Q: Which surface of the target does the binder cover?

A: A patch of beta strands and neighboring loops on a FAS1-like dehydratase domain-containing protein from Actinomycetes. The binder is a nanobody of 116 residues. All structures here are modelled, and the effects on binding are computed from them, not measured.

Q: Here are the sequences, numbered sequentially along each chain rather than by an antibody scheme.

Target: MSQDPNVLIGEMIAAGNERISVARDEVNRPMIHHLCDAMEETNPIYLDPEAARAAGHPDVVAPPSALQVWNMINPSDPEIESDVDRAYAHLAECGYPKVVAVNCDQEYDRYLVPGDLLTASEKVESFVGPKQTGLGEGYFITTLTTYTDQQGDRVGTMRFRTLWYNPEKRNS

Starting binder: EVQLVESGGGLVQPGRSLTLSCAASGFTISDYVTGWYRQAPGKQRELVAAINELSIDYADSVKGRFTISRDNAKNSIYLQMNSLRPEDTALYYCAAFDLDSDDEYWGQGTQVTVSS

How do they meet?

A: The binder's CDR2 lies along the target strand from K98 to N103. CDR3 reaches the target's K131, T133, F140, R161 and L163, while binder residues V33, Y37, L47 and F97 surround the target loop at G134 and L135.

Q: The first candidate changes the binder's Y to H at position 58, L to G at position 99 and D to L at position 100. Does it gain or lose affinity?

A: It loses a great deal of predicted affinity, and no reliable pose emerges. Glycine removes the side chain resting on target T133, F140 and L163, and leucine cannot keep the salt bridge to target R161. Either loss could matter, as could the mutation at 58.

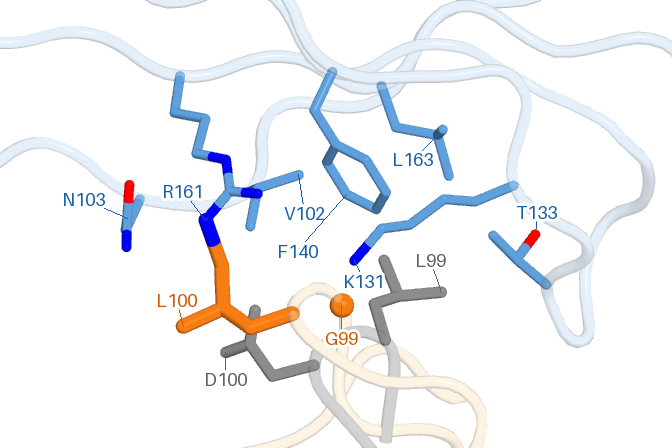
L to G at position 99 and D to L at position 100, old side chains gray and new ones orange, with target residues including F140, R161 and L163 in blue. Throughout, dashed lines are the polar contacts of just the one model drawn; the text counts only contacts that most of the models share.

Q: Do L to Y at position 54 and D to E at position 102 improve or worsen binding?

A: They worsen predicted binding, leaving the binder's placement uncertain. Binder L54 sits against target A101 and N103, whereas D102 only grazes the target, so the bulkier tyrosine is the likelier cause.

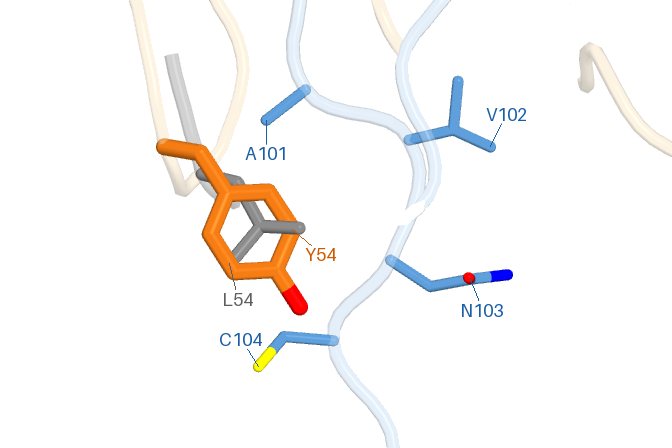
L to Y at position 54, beside target A101, V102, N103 and C104.

Q: Would E to D at position 53, D to N at position 98 and L to F at position 99 strengthen the grip?

A: Yes, predicted binding strengthens, and this becomes the running best with all three mutations. Binder F99 keeps leucine's contacts, including the backbone hydrogen bond to target K131, and adds target V102 and L135. The ring probably fills this hydrophobic patch more fully. Positions 53 and 98 make no lasting contact before or after, though they may contribute indirectly.

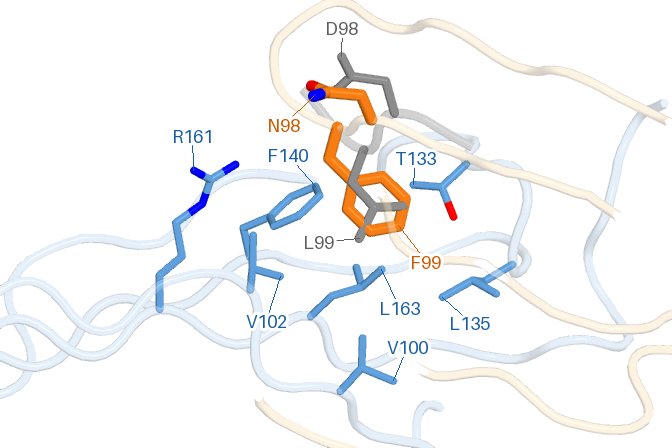
L to F at position 99 and D to N at position 98, with target V102, L135, F140 and L163.

Q: On that background, what do D to Y at position 57 and A to E at position 59 do to binding?

A: They weaken it, by prediction. Binder D57 forms a salt bridge with target K98 and a hydrogen bond with target Y165; tyrosine merely brushes target V99, and position 59 loses its faint contact. Binder S55 also gives up its hydrogen bond to target A101, suggesting that CDR2 loosens.

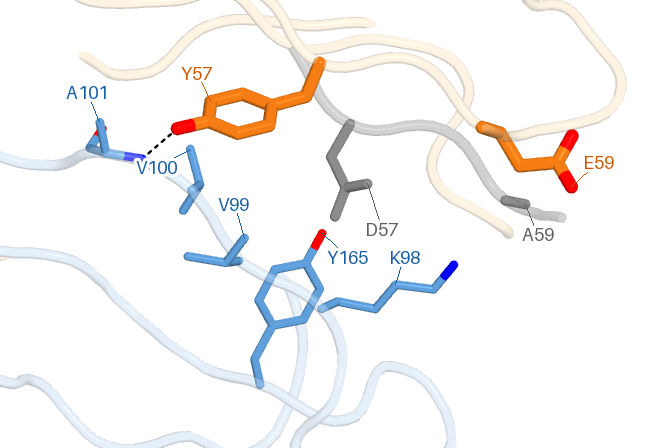
D to Y at position 57 and A to E at position 59, with target K98, V99 and Y165.

Q: Tell me whether D to E at position 57 with F to R at position 99 gains or loses affinity.

A: Predicted affinity falls sharply, with no dependable pose. Arginine would bring a charge into the hydrophobic patch that binder F99 occupies. Glutamate keeps the charge at 57, but its extra length may suit target K98 and Y165 less well.

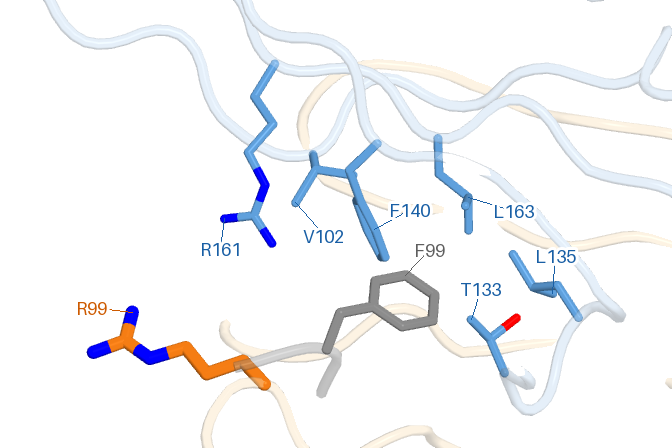
F to R at position 99, laid onto the earlier design's pose, with target V102, F140, R161 and L163.

Q: Do L to Y at position 54, Y to F at position 58 and F to R at position 99 improve or worsen binding?

A: They greatly worsen predicted binding. The new contacts cannot be placed, but arginine again replaces a ring nestled among hydrophobic target residues. Binder Y58 bonds to target K98 through its backbone, which phenylalanine retains, so the other mutations are more suspect.

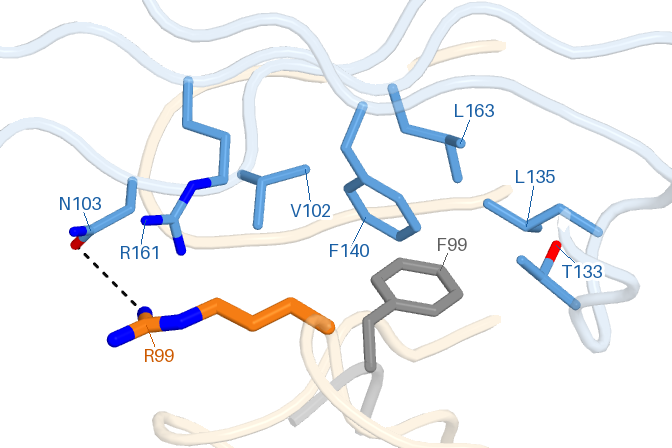
F to R at position 99, with target V102, L135, F140 and L163.

Q: Would D to W at position 57, F to W at position 99 and D to I at position 102 tighten the grip?

A: No, the predicted grip is far weaker, and the binder finds no convincing position. In the running best, binder D57 and D102 pair with target K98 and K131, and neither replacement can form a salt bridge. Tryptophan may also be too large at 99, but this candidate cannot settle that.

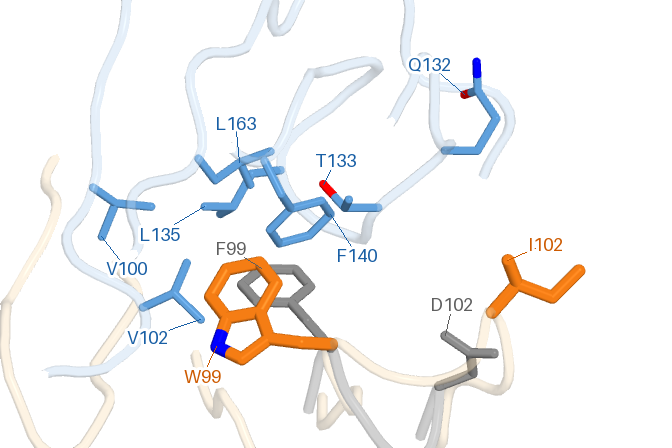
F to W at position 99 and D to I at position 102, with target Q132, T133, F140 and L163.

Q: What do L to V at position 54, Y to N at position 58 and F to L at position 97 do?

A: They weaken modelled binding. Binder L54 spans target A101, V102 and N103, while the shorter valine reaches only A101. Position 58 loses its backbone hydrogen bond to target K98. Leucine at 97 still lies against target G134 and L135, so the cost seems to arise in CDR2.

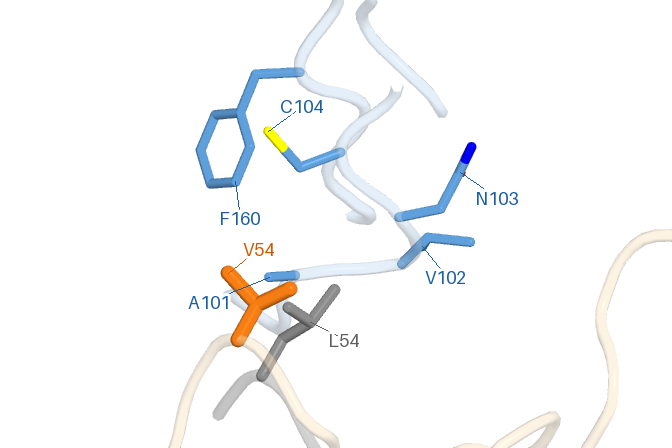
L to V at position 54, with target A101, V102 and N103.

Q: Does a candidate with A to H at position 50 and F to H at position 97 gain or lose affinity?

A: It loses heavily in predicted affinity. Binder H50 gains packing against target V100, but H97 only skims the target's G134 and L135. Hydrogen bonds from binder Y37 to target G134 and binder F99 to target K131 disappear. Despite new contacts elsewhere, the polar rings appear to disturb the fit around this loop.

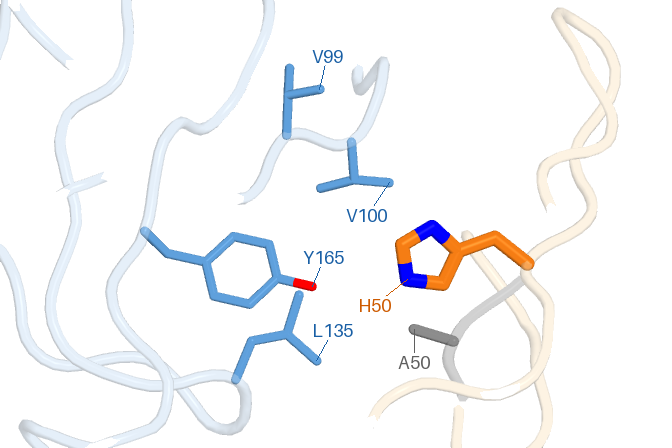
A to H at position 50, with target V100, L135 and Y165.

Q: Can you tell me whether V to R at position 33 and E to Q at position 104 improve or worsen binding?

A: They worsen it severely in the prediction, which yields no trustworthy pose. Arginine puts a long, charged side chain where valine meets target L135, and glutamine gives up a salt bridge to target R170. Both are plausible costs.

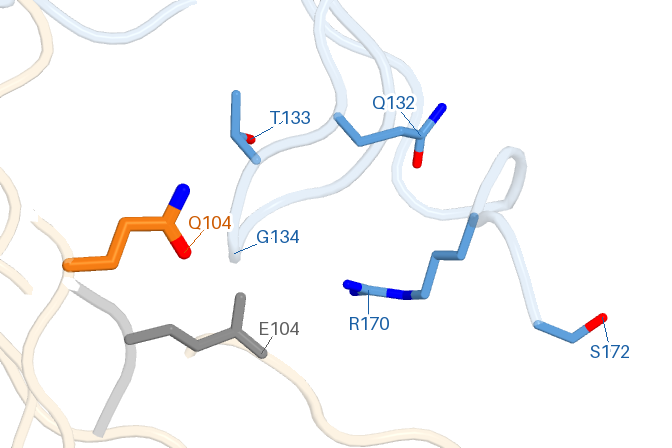
E to Q at position 104, with target G134, R170 and S172.

Q: Would V to I at position 33 and D to E at position 53 strengthen the grip?

A: No, predicted binding stays roughly where it is, and the running best stands. Isoleucine meets target V100 in place of L135, apparently an even trade. Position 53 still has no stable contact.

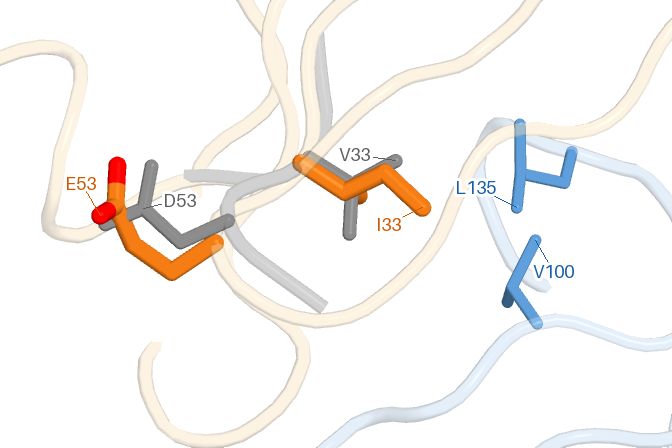
V to I at position 33 and D to E at position 53, with target V100 and L135.

Q: What do S to T at position 101 and D to E at position 103 do to binding?

A: Nothing notable; computed binding holds steady, and neither is kept. Both are conservative mutations at positions that do not consistently touch the target. Binder S55 picks up contact with target V100 without evident benefit.

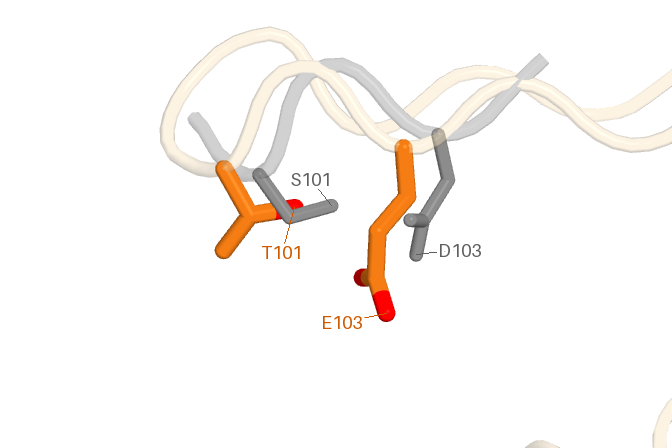
S to T at position 101 and D to E at position 103, with no target residue close enough to draw.

Q: Is affinity gained or lost with S to I at position 55 and F to Q at position 97?

A: Much is lost, the prediction says, and the pose is unresolved. Isoleucine lacks the hydroxyl with which serine can bond to the backbone of target A101. Glutamine offers a polar amide where a ring covers target G134 and L135. Their effects cannot be separated.

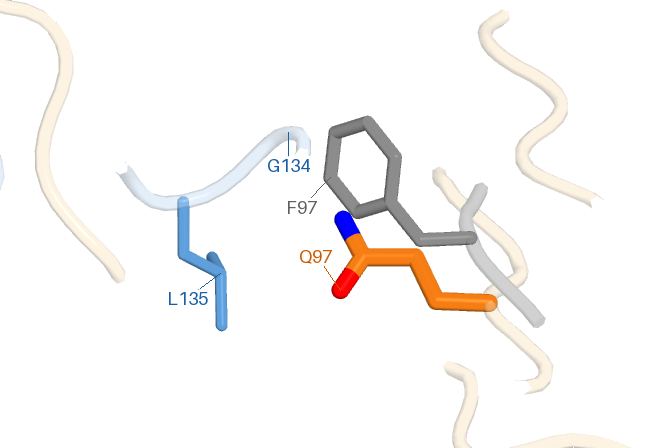
F to Q at position 97, with target G134 and L135.

Q: Do D to W at position 57, Y to W at position 58 and D to E at position 102 improve or worsen binding?

A: They worsen predicted binding. Binder W57 leans on target V100 but forfeits the bonds to K98 and Y165. Target K98 also loses its links to binder positions 58 and 60. Since binder E102 keeps the salt bridge to target K131, the tryptophans are probably responsible.

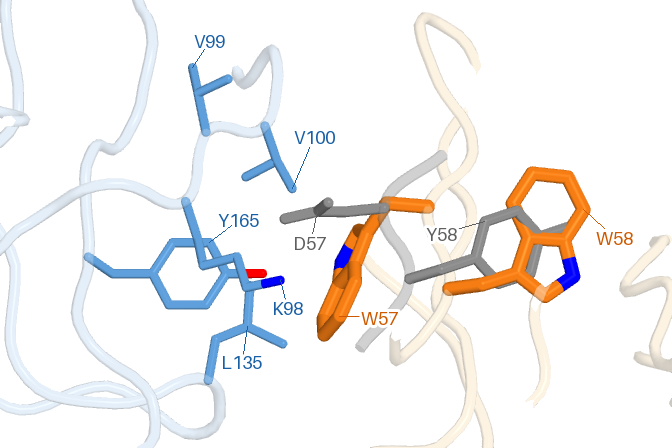
D to W at position 57 and Y to W at position 58, with target K98, V100 and Y165.

Q: Would I to V at position 29 and V to M at position 33 strengthen the grip?

A: Yes, binding is predicted to strengthen, and both mutations enter the running best. Long, flexible methionine keeps valine's contact with target L135 and also reaches target V100, whereas isoleucine trades one for the other. Binder S55 and D57 settle against V100 too. Position 29 makes no persistent contact, so methionine is the likelier contributor.

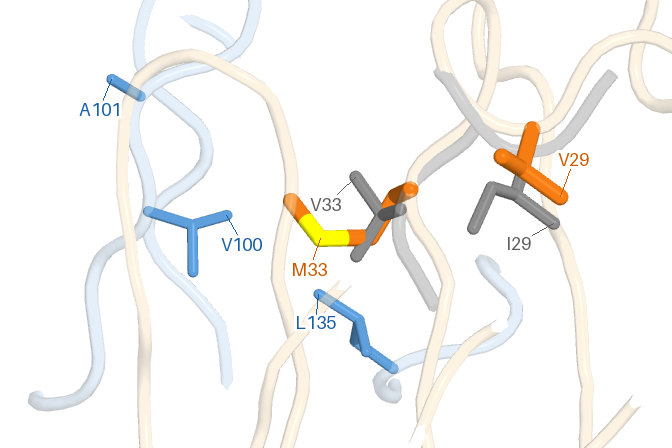
V to M at position 33 and I to V at position 29, with target V100, A101 and L135.

Q: What do M to A at position 33, A to S at position 50 and D to V at position 57 do?

A: They greatly weaken expected binding, and no clear pose remains. Alanine is probably too short to span target V100 and L135, and valine cannot make aspartate's bonds to target K98 and Y165. Binder A50 hardly meets the target, so serine's role is unclear.

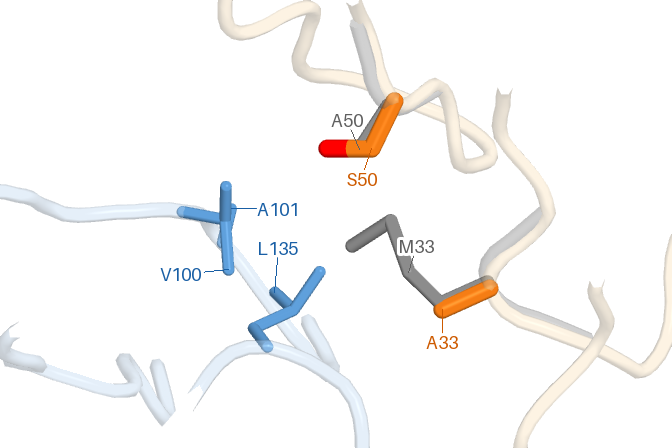
M to A at position 33 and A to S at position 50, laid onto the earlier design's pose, with target V100, A101 and L135.

Q: Which design is best overall?

A: The one carrying I to V at position 29, V to M at position 33, E to D at position 53, D to N at position 98 and L to F at position 99. It is predicted to bind far better than the start, with moderate confidence in the modelled interface.

Final binder: EVQLVESGGGLVQPGRSLTLSCAASGFTVSDYMTGWYRQAPGKQRELVAAINDLSIDYADSVKGRFTISRDNAKNSIYLQMNSLRPEDTALYYCAAFNFDSDDEYWGQGTQVTVSS

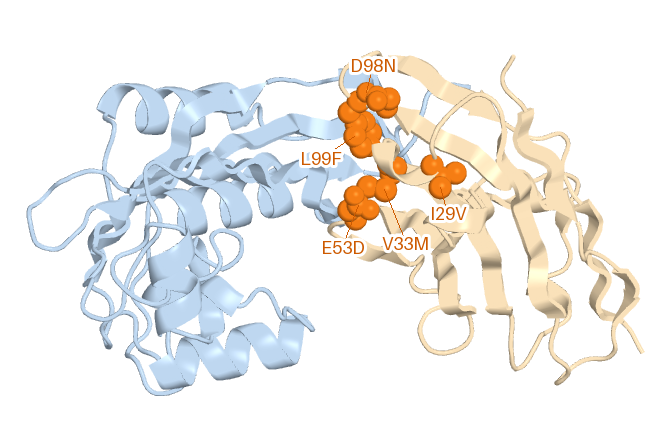
The final complex, target pale blue and binder pale orange, with side chains that differ from the start as orange spheres.

Q: What does this target want from a binder?

A: The predictions favor a well-filled hydrophobic center: phenylalanine at 99 against target V102, L135, F140 and L163, methionine at 33 across target V100 and L135, and a nonpolar residue such as phenylalanine at 97 over the target loop. Along the target strand, they favor leucine's reach at 54 and a small hydrogen-bonding serine at 55.

Around that center, they favor aspartates at 57, 100 and 102, facing target K98, R161 and K131 respectively. They disfavor arginine or very small residues at 33 and 99, polar residues at 97, and every replacement tried for binder D57. Because each candidate combines mutations, these preferences for individual positions remain inferences.